# Mutations of a minibinder against a fucolectin-related protein

The target is a fucolectin-related protein from *Elysia marginata*, possibly a single domain of it. The binder is a helical protein of 92 residues.

Target sequence: MRLMIVTTNLALQLTWGQILENVALKKPALGDSMYSDTSVSQPRYAVDGRTLTDVWHYTCFHSSDYYWIYNPHWWIVDLLRDYTIWEVKITNRNIFPERLNNFTVDIFTGSQDPRTLPNWPNNYGTICHHQPTEDGPLASSETRTLPCASATFGRYVRVVKYGYTSLVMCEVGGCWLVASDR

Starting binder: GKEVLKVIKDAIEDTKDPDLKKLLKKLKKLMEKIVNNPNPSVDDYEKVDKVAKKIKKKFGDIKEVFKVLEIVEHFFEKNVDNPGFAEFIKKQ

The predicted pose of the binder on its target:
Amino acid sequence: MRLMIVTTNLALQLTWGQILENVALKKPALGDSMYSDTSVSQPRYAVDGRTLTDVWHYTCFHSSDYYWIYNPHWWIVDLLRDYTIWEVKITNRNIFPERLNNFTVDIFTGSQDPRTLPNWPNNYGTICHHQPTEDGPLASSETRTLPCASATFGRYVRVVKYGYTSLVMCEVGGCWLVASDR
Amino acid sequence: GKEVLKVIKDAIEDTKDPDLKKLLKKLKKLMEKIVNNPNPSVDDYEKVDKVAKKIKKKFGDIKEVFKVLEIVEHFFEKNVDNPGFAEFIKKQ
């Protein structure tokens, strides 16, 4: 019973009413670029609720190639109002999974489009999560839950990667606490 | 190393468009020089980049081309610390 209490603490929370809702689902999204001028790589595919991980199934955002300059690749979703975000879930592509590394998830509050802020996209919102190179990439087709360092209030969720290769994400969820059945 | 050349070879064999096939053959020859050279020059990388950009601009929405361009990018990512590539990046 003692060990069961520890192992069921998350289950007790779920049973007793903590519900995380993905508020990014089908929200307006943009990216810095698209790999080609095709319909296969659109930013909205990262928030369409489909977690298939082959880009050719029209389920992934894929930024442009050949960034031989060490530049940011970014993707951003407008949640349409402020939420307190507890975690972000990201689903990686099936091939070239090492590309999804050295990235930051940050959050911007207020109604101003963050793309109009000074130094975009090299500025920072409130950092939810940072995945440095030494922590390694997400694995092939992995959906990883990235807890925010602290519950983060904001309207815009951005993923920013610096590097020479594309930012590819097949799903991004922004999760906030909807209900506590306390 | 050899996987990038195989992907290009397969794309050449699968391609019906004669202009694309010609560009892919040129890309393959240029990539062979890089794969077989432990110390490729800036010029070697510039030649690949020029051909790859031309292929992408004209044929970039073809699945086999997308695949070829991505495998070339992946090869360069694995070799980013190569001195000739580092110099090529600085010139960009």
């Amino acid at each position: 019973m003692r060990l069961m209490i520890v192992t069921t603490n998350l289950a007790l929370q779920l049973t007793w009413g903590q519900i995380l809702e993905n508020v990014a689902l089908k929200k307006p999204a943009l990216g810095d670029s698209m790999y080609s001028d095709t319909s296969v790589s659109q930013p909205r595919y990262a928030v369409d609720g489909r977690t298939l991980t082959d880009v050719w199934h029209y389920t992934c955002f894929h930024s442009s190639d050949y960034y031989w300059i060490y530049n940011p690749h970014w993707w951003i979703v407008d949640l349409l109002r402020d939420y307190t975000i507890w975690e972000v879930k990201i689903t990686n592509r099936n091939i070239f999974p090492e590309r999804l590394n050295n990235f930051t998830v940050d959050i911007f509050t207020g109604s101003q489009d963050p793309r109009t802020l000074p130094n975009w996209p090299n500025n920072y919102g409130t950092i939810c999560h940072h995945q440095p190179t030494e922590d390694g990439p997400l694995a092939s087709s992995e959906t990883r839950t990235l807890p925010c360092a602290s519950a983060t209030f904001g309207r815009y969720v951005r993923v920013v990667k610096y590097g020479y290769t594309s930012l590819v994400m097949c799903e991004v969820g922004g999760c906030w606490l909807v209900a506590s059945d306390r | 190393g050899k996987e990038v050349l195989k992907v290009i070879k397969d794309a050449i064999e699968d391609t019906k468009d004669p202009d694309l096939k010609k560009l892919l053959k040129k890309l393959k020859k240029l990539m062979e020089k890089i794969v077989n050279n432990p110390n490729p020059s800036v010029d070697d990388y510039e030649k690949v980049d020029k051909v790859a950009k031309k292929i992408k601009k004209k044929f970039g929405d073809i699945k086999e081309v997308f695949k070829v361009l991505e495998i070339v990018e992946h090869f360069f990512e694995k070799n980013v610390d190569n001195p000739g590539f580092a110099e090529f990046i600085k010139k960009q």

The target site consists mostly of loops, which bear aromatic residues (Y35, W56, Y58, H62, Y67, W68, F96, Y164) and charged ones (D65, R93), with E98 and R99 in a helix. All structures here are computed, and each mutation's effect is inferred from those predictions rather than measured.

Each step mutates the working design, the best so far, and is discarded unless stated otherwise. Residues belong to the binder unless assigned to the target.

## Step 1: F66Y, E70D, E77K

All three positions lie in helix 4. F66 packs against target Y35, W56 and H62. E70 forms salt bridges with target R93 and R99 and a hydrogen bond with target H62. E77 touches target T165, near the like-charged target E98. The mutations likely make the binder much looser than the working design. No reliable binding mode emerges, and their effects cannot be separated.

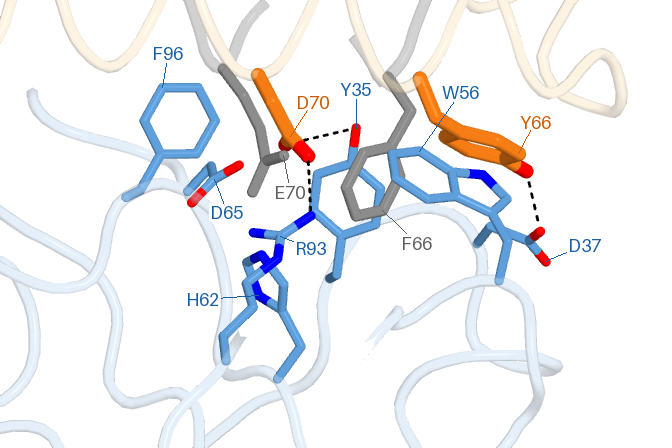
E70D and F66Y near target Y35, W56, H62 and R93, with old side chains gray, new ones orange and target residues blue. These views use one predicted model apiece and draw its polar contacts as dashes; the text follows the consensus of the predictions, so the two can differ.

## Step 2: V72M, F88G

V72 in helix 4 has no consistent target contact, while F88 in helix 5 rests on target W68. With these mutations, the working design is predicted to remain the better binder. The variant's placement is uncertain. Glycine removes a ring and tends to destabilize helices, although V72M may also contribute.

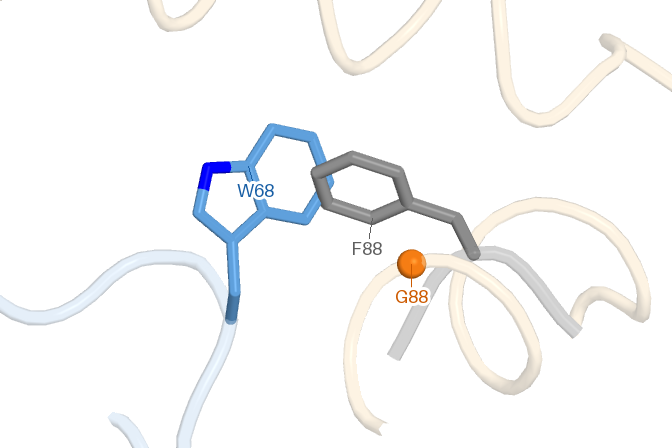
F88G beside target W68.

## Step 3: D49H, K63M, I71Y

D49 in helix 3 grazes target W68. In helix 4, K63 lies against target W56 and I71 against target F96. The computed result is an improvement on the working design, and all three mutations are kept. H49 hydrogen-bonds to target Y67 and packs against target W68, M63 reaches target Y58 as well as W56, and Y71 stays on target F96. Uncharged side chains plausibly suit these aromatic surfaces, but no single mutation can be credited.

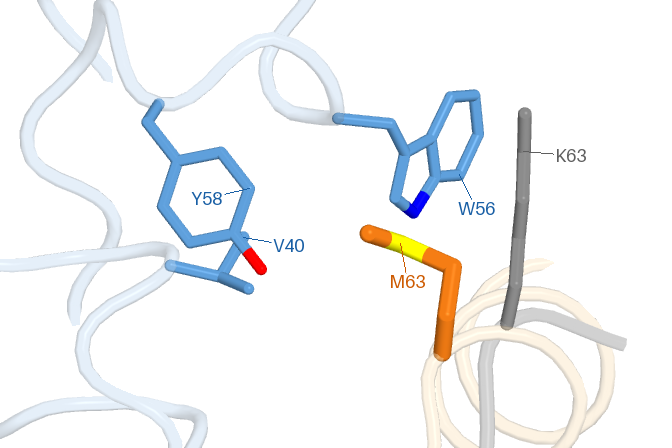
K63M with target V40, W56 and Y58.

## Step 4: F66W, E70L, F88V

F66 contacts target Y35, V40 and W56, E70 pairs with target R93 and R99, and F88 now lies on target Y67. We would expect this variant to bind much more weakly than the working design. The model cannot place it confidently. Leucine cannot form salt bridges, making E70L a plausible but unisolated cause.

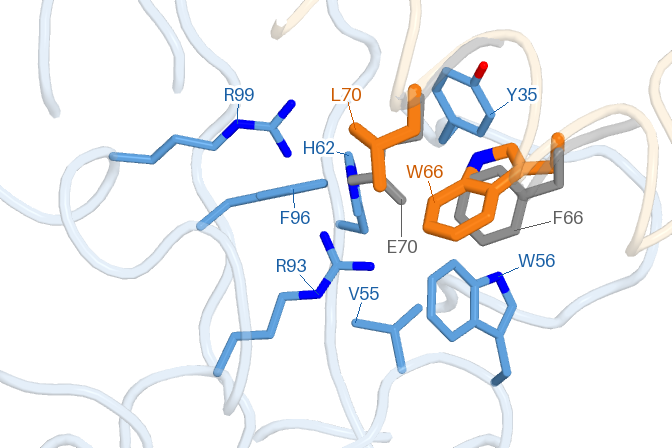
F66W and E70L, overlaid on the earlier design's pose, with target Y35, W56, R93 and R99.

## Step 5: F85Y

F85 in helix 5 packs against target Y67. Adding a hydroxyl likely makes the binder tighter than the working design, and F85Y is carried forward. Y85 only brushes target Y67, so the contacts do not explain the gain.

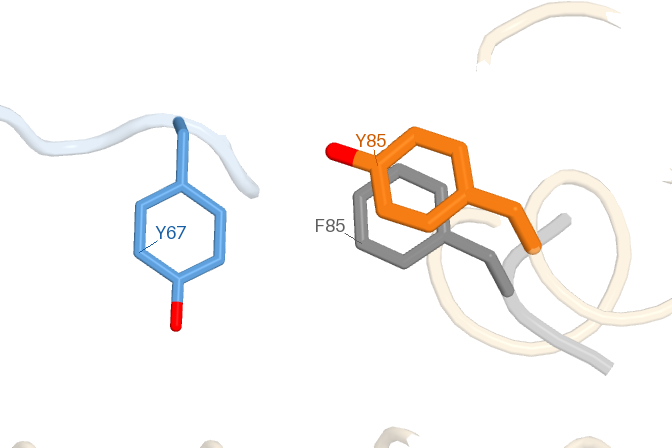
F85Y beside target Y67.

## Step 6: K56F, F66Y, F76V

K56 in helix 3 forms a salt bridge with target D65. F66 sits against target Y35 and W56, and F76 in helix 4 against target Y67. The working design is predicted to stay by far the better binder. The variant has no dependable pose. The lost charge pair, the added hydroxyl or the missing ring at 76 could each be responsible.

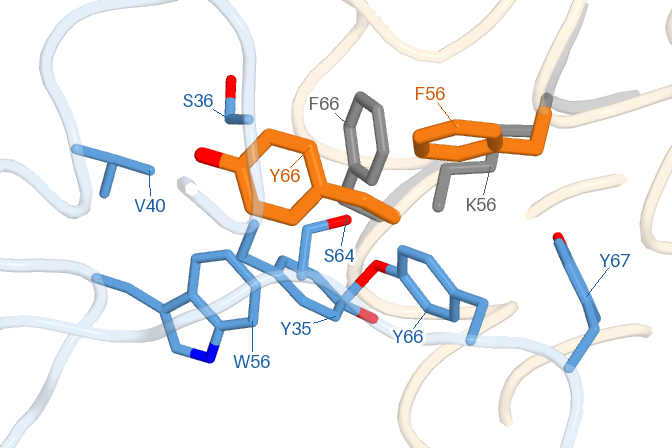
F66Y and K56F near target Y35, W56, S64 and Y67.

## Step 7: E70R, E73L, F88M

E70 bridges target R93 and R99. E73 in helix 4 touches target Y35, Y67 and the like-charged D65, and F88 contacts target Y67. The computed outcome is a large regression from the working design. No convincing complex forms. Arginine at 70 would face the target's arginines, so repulsion is a likely contributor.

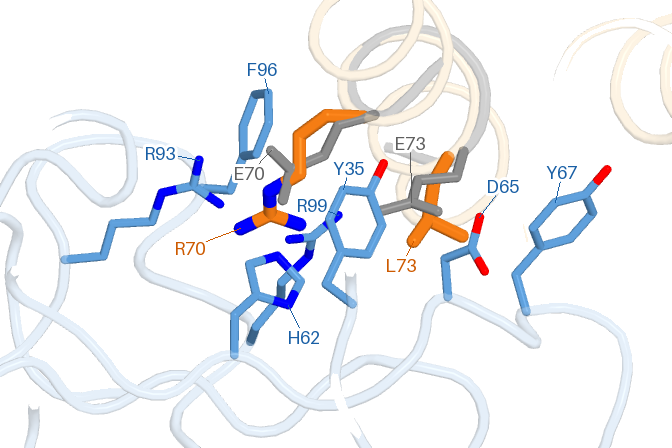
E70R and E73L, overlaid on the earlier design's pose, with target D65, Y67, R93 and R99.

## Step 8: E73Q, Y85M

E73 holds its carboxylate close to that of target D65, and Y85 has only marginal contact with target Y67. We would expect stronger binding than the working design's, and both mutations are retained. Q73 still packs against target D65 and Y67 and gains a hydrogen bond to target S166, while M85 remains peripheral. An amide probably relieves repulsion while preserving size and polarity, though E73Q is not tested alone.

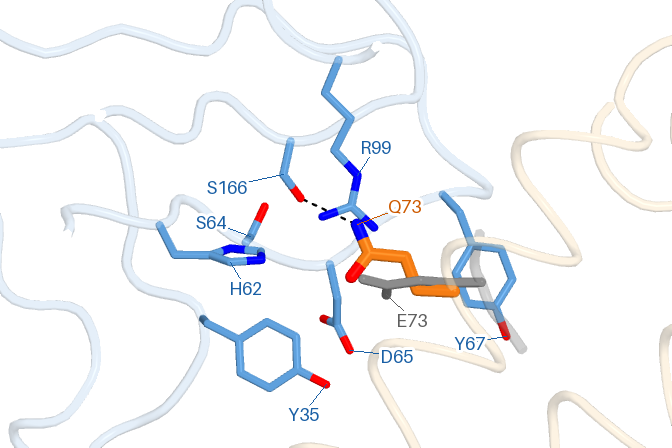
E73Q with target D65, Y67 and S166.

## Step 9: E70R, Q73W, E77K

E70 pairs with target R93 and R99, Q73 hydrogen-bonds to target S166, and E77 now also forms a salt bridge with target R99. These mutations likely make the binder far looser than the working design. Its position on the target is unresolved. Reversing both charges near target R99 probably turns attraction into repulsion, and W73 may add crowding.

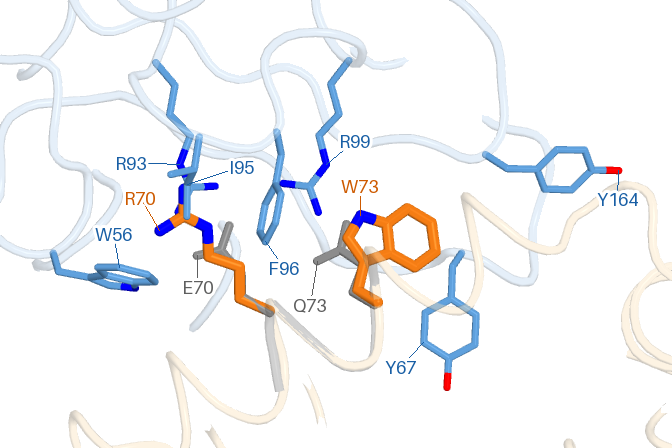
Q73W and E70R, overlaid on the earlier design's pose, with target Y67, R93, F96 and R99.

## Step 10: E77R

E77 pairs with target R99 and touches target T165. After this charge reversal, the working design is predicted to be much the better binder. R77 packs against target Y164 and T165, but the salt bridge is gone, as is the hydrogen bond from E70 to target W56. The pairing with target R99 apparently outweighs the extra packing.

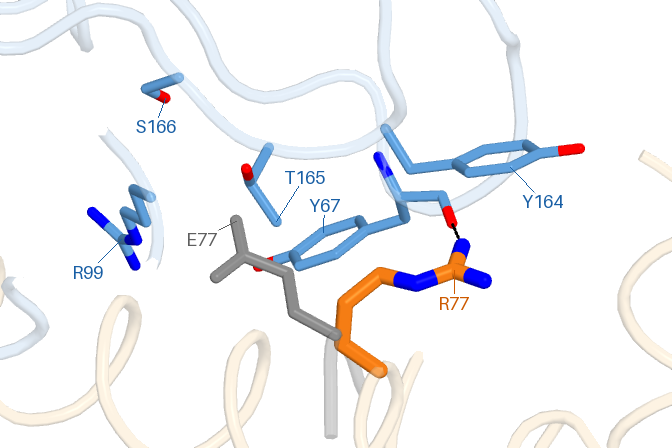
E77R with target R99, Y164 and T165.

## Step 11: F66V, E70D, Q73E

F66 contacts target Y35, V40, V55 and W56. E70 bridges target R93 and R99, and Q73 lies against target D65. The modelled result is a large step down from the working design. D70 keeps both salt bridges, but V66 no longer reaches target V40 or V55, and E73 puts a negative charge back beside target D65. Reduced packing and renewed repulsion are the likelier causes.

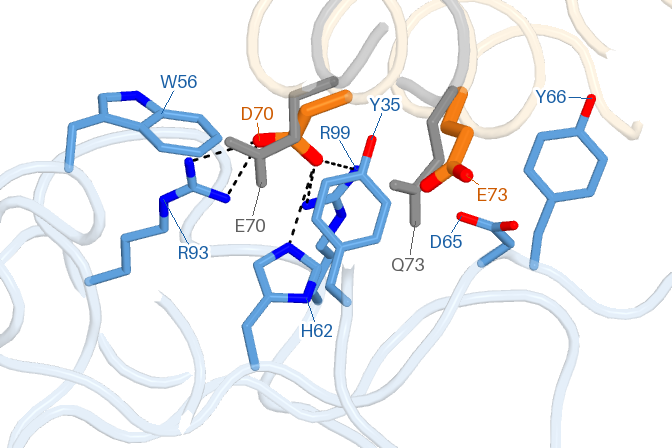
E70D and Q73E with target H62, D65, R93 and R99.

## Step 12: H49R, D61E, E77L

H49 contacts target Y67 and W68, D61 in the loop before helix 4 touches target T38, and E77 pairs with target R99. We would expect far weaker binding than the working design's. No trustworthy pose is found. Losing the acid at 77 is consistent with step 10, but the other mutations may share responsibility.

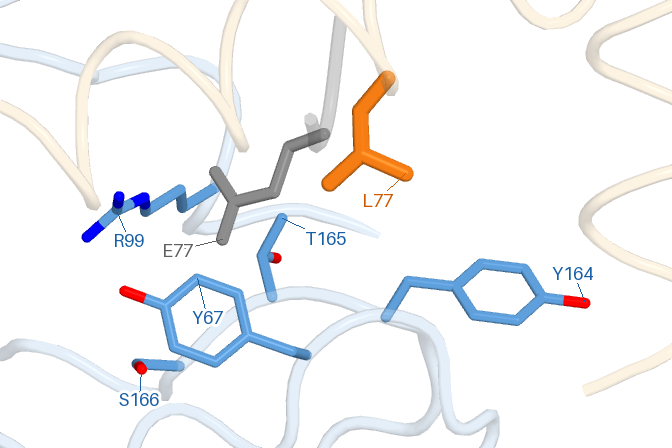
E77L near target R99, Y164 and T165.

## Step 13: K56N, Y71L, F88Y

K56 pairs with target D65 and hydrogen-bonds to the backbone of target Y35. Y71 rests on target W56 and F96, and F88 on target Y67 and W68. The mutations likely loosen binding greatly relative to the working design. The docking is uncertain. Short, neutral asparagine cannot replace the salt bridge, though the aromatic changes may matter too.

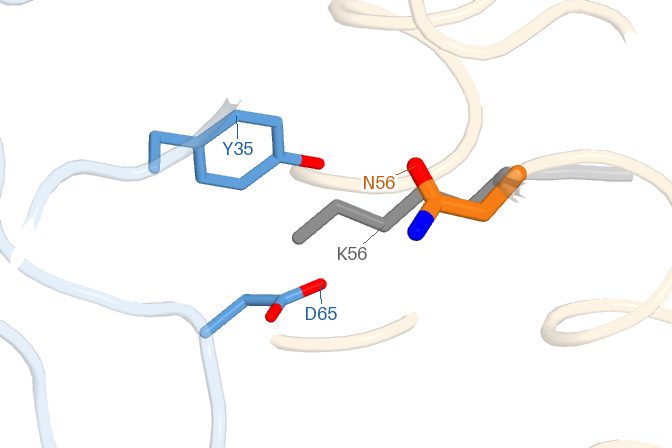
K56N, overlaid on the earlier design's pose, with target Y35 and D65.

## Step 14: E70D

E70 bridges target R93 and R99 and hydrogen-bonds to target W56 and H62. With this shorter acid, the variant is predicted roughly to match the working design, which keeps E70. D70 loses the bond to target W56 but retains the bond to target H62 and both salt bridges. Charge seems more important here than length, which suggests that the losses in steps 1 and 11 owe more to the other mutations.

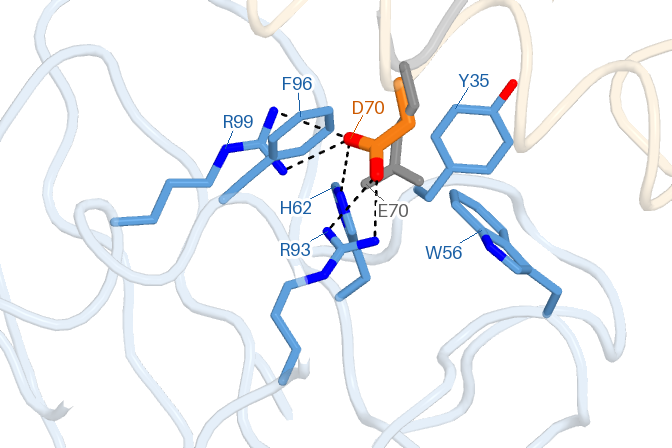
E70D with target W56, H62, R93 and R99.

## Step 15: D61Q

The loop residue D61 touches only target T38. The computed outcome is a large regression from the working design. Q61 has no consistent target contact, and H49 and K56 lose their hydrogen bonds to target Y67 and Y35, respectively. One lost contact hardly explains so large an effect. Aspartate may instead help shape the loop and the start of helix 4.

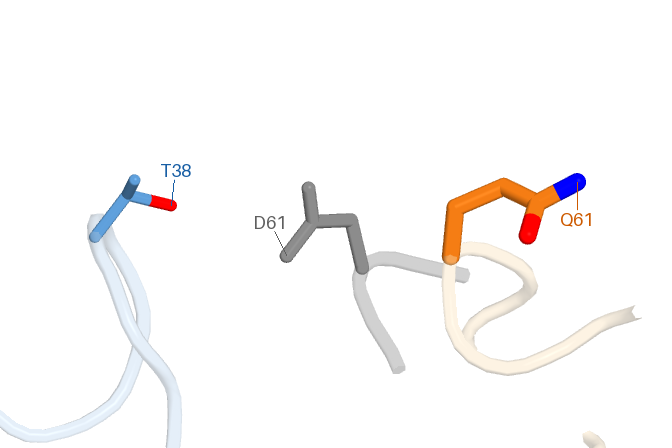
D61Q beside target T38.

## Step 16: E77D

E77 reaches target R99 and T165. For this variant, we would expect weaker binding than the working design's. D77 keeps target T165 and hydrogen-bonds to target W68, but loses the salt bridge. Unlike position 70, this position seems to need glutamate's length as well as its charge.

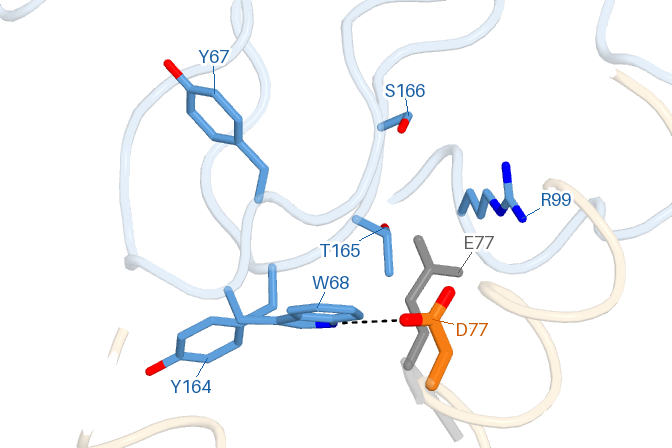
E77D with target W68, R99 and T165.

## Step 17: H49S, L69M, Q92F

H49 contacts target Y67 and W68, L69 in helix 4 grazes target Y35, and the terminal Q92 touches target W68. These mutations likely make the binder much looser than the working design. S49 loses steady contact, yet M69 packs against target Y35 and F92 against target Y66, Y67 and W68. Elsewhere, M63 leaves target Y58 and F88 leaves target W68. The new packing may displace existing contacts, but the cause is unclear.

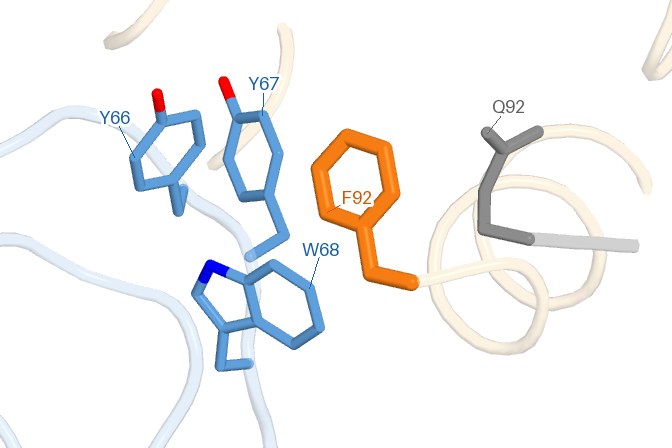
Q92F with target Y66, Y67 and W68.

## Step 18: H49R, A52K, F66W

H49 contacts target Y67 and W68, its helix 3 neighbour A52 makes no regular target contact, and F66 lies against target Y35, V40, V55 and W56. This variant is predicted to outperform the working design, and all three mutations are kept. Neither R49 nor K52 holds a steady contact. W66 packs against target Y35, S36, D37 and W56 and hydrogen-bonds to target S36. Its larger ring, which carries a hydrogen-bond donor, plausibly suits this partly polar loop, although its contribution is not isolated. H49R and F66W also appear in steps 12 and 4, respectively, so those losses probably depend on the accompanying mutations.

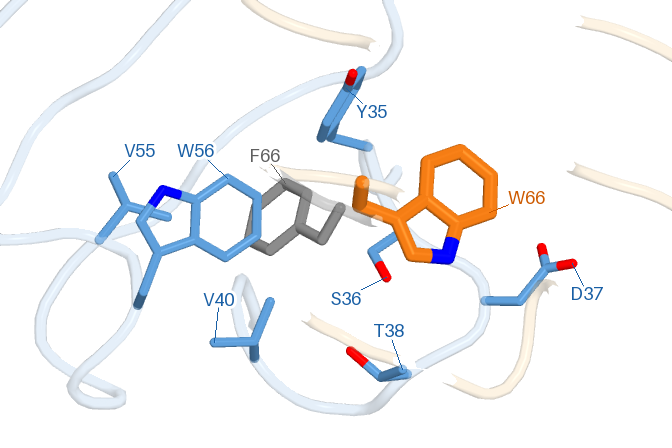
F66W with target Y35, S36, D37 and W56.

## The final design

The best design is that of step 18, which differs from the start by D49R, A52K, K63M, F66W, I71Y, E73Q and F85M. It has a confidently modelled interface and is predicted to bind far better than the starting design.

Final binder: GKEVLKVIKDAIEDTKDPDLKKLLKKLKKLMEKIVNNPNPSVDDYEKVRKVKKKIKKKFGDIMEVWKVLEYVQHFFEKNVDNPGMAEFIKKQ

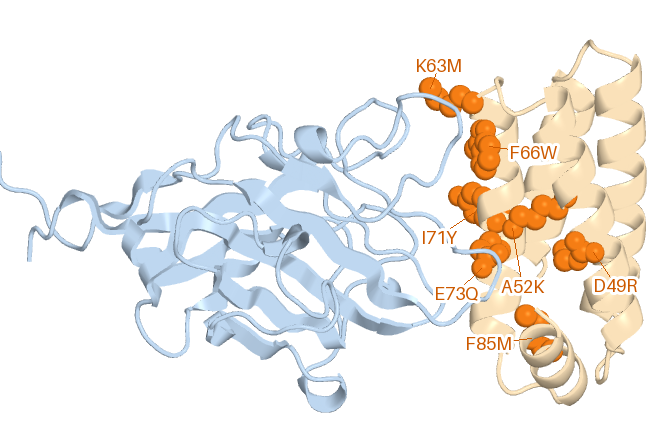
The final complex, with the target pale blue, the binder pale orange and side chains that differ from the start as orange spheres.

## What the predictions favor against this target

Helix 4 carries most of the interface, and the clearest preference is for acids facing the target's arginines. Position 70, beside target R93 and R99, accepts glutamate or aspartate, whereas position 77 favors glutamate, which can reach target R99. Every variant with a positive or nonpolar residue at either position is predicted to bind much more weakly.

The other preferences in this helix rest on combined mutations. The predictions favor neutral glutamine at 73 beside target D65, tryptophan at 66 against target Y35 and W56, methionine at 63 against target W56 and Y58, and tyrosine at 71 on target F96. F76, M85, F88 and I89 provide hydrophobic packing around target W68.

Loop residue D61 is best retained. So, on weaker evidence, are K56 and F88, whose replacements fare poorly but are never tested alone. Position 49 appears not to need a target contact. The predictions argue against an acid beside target D65, a shortened acid at 77, and the assumption that added aromatic packing will by itself improve a design.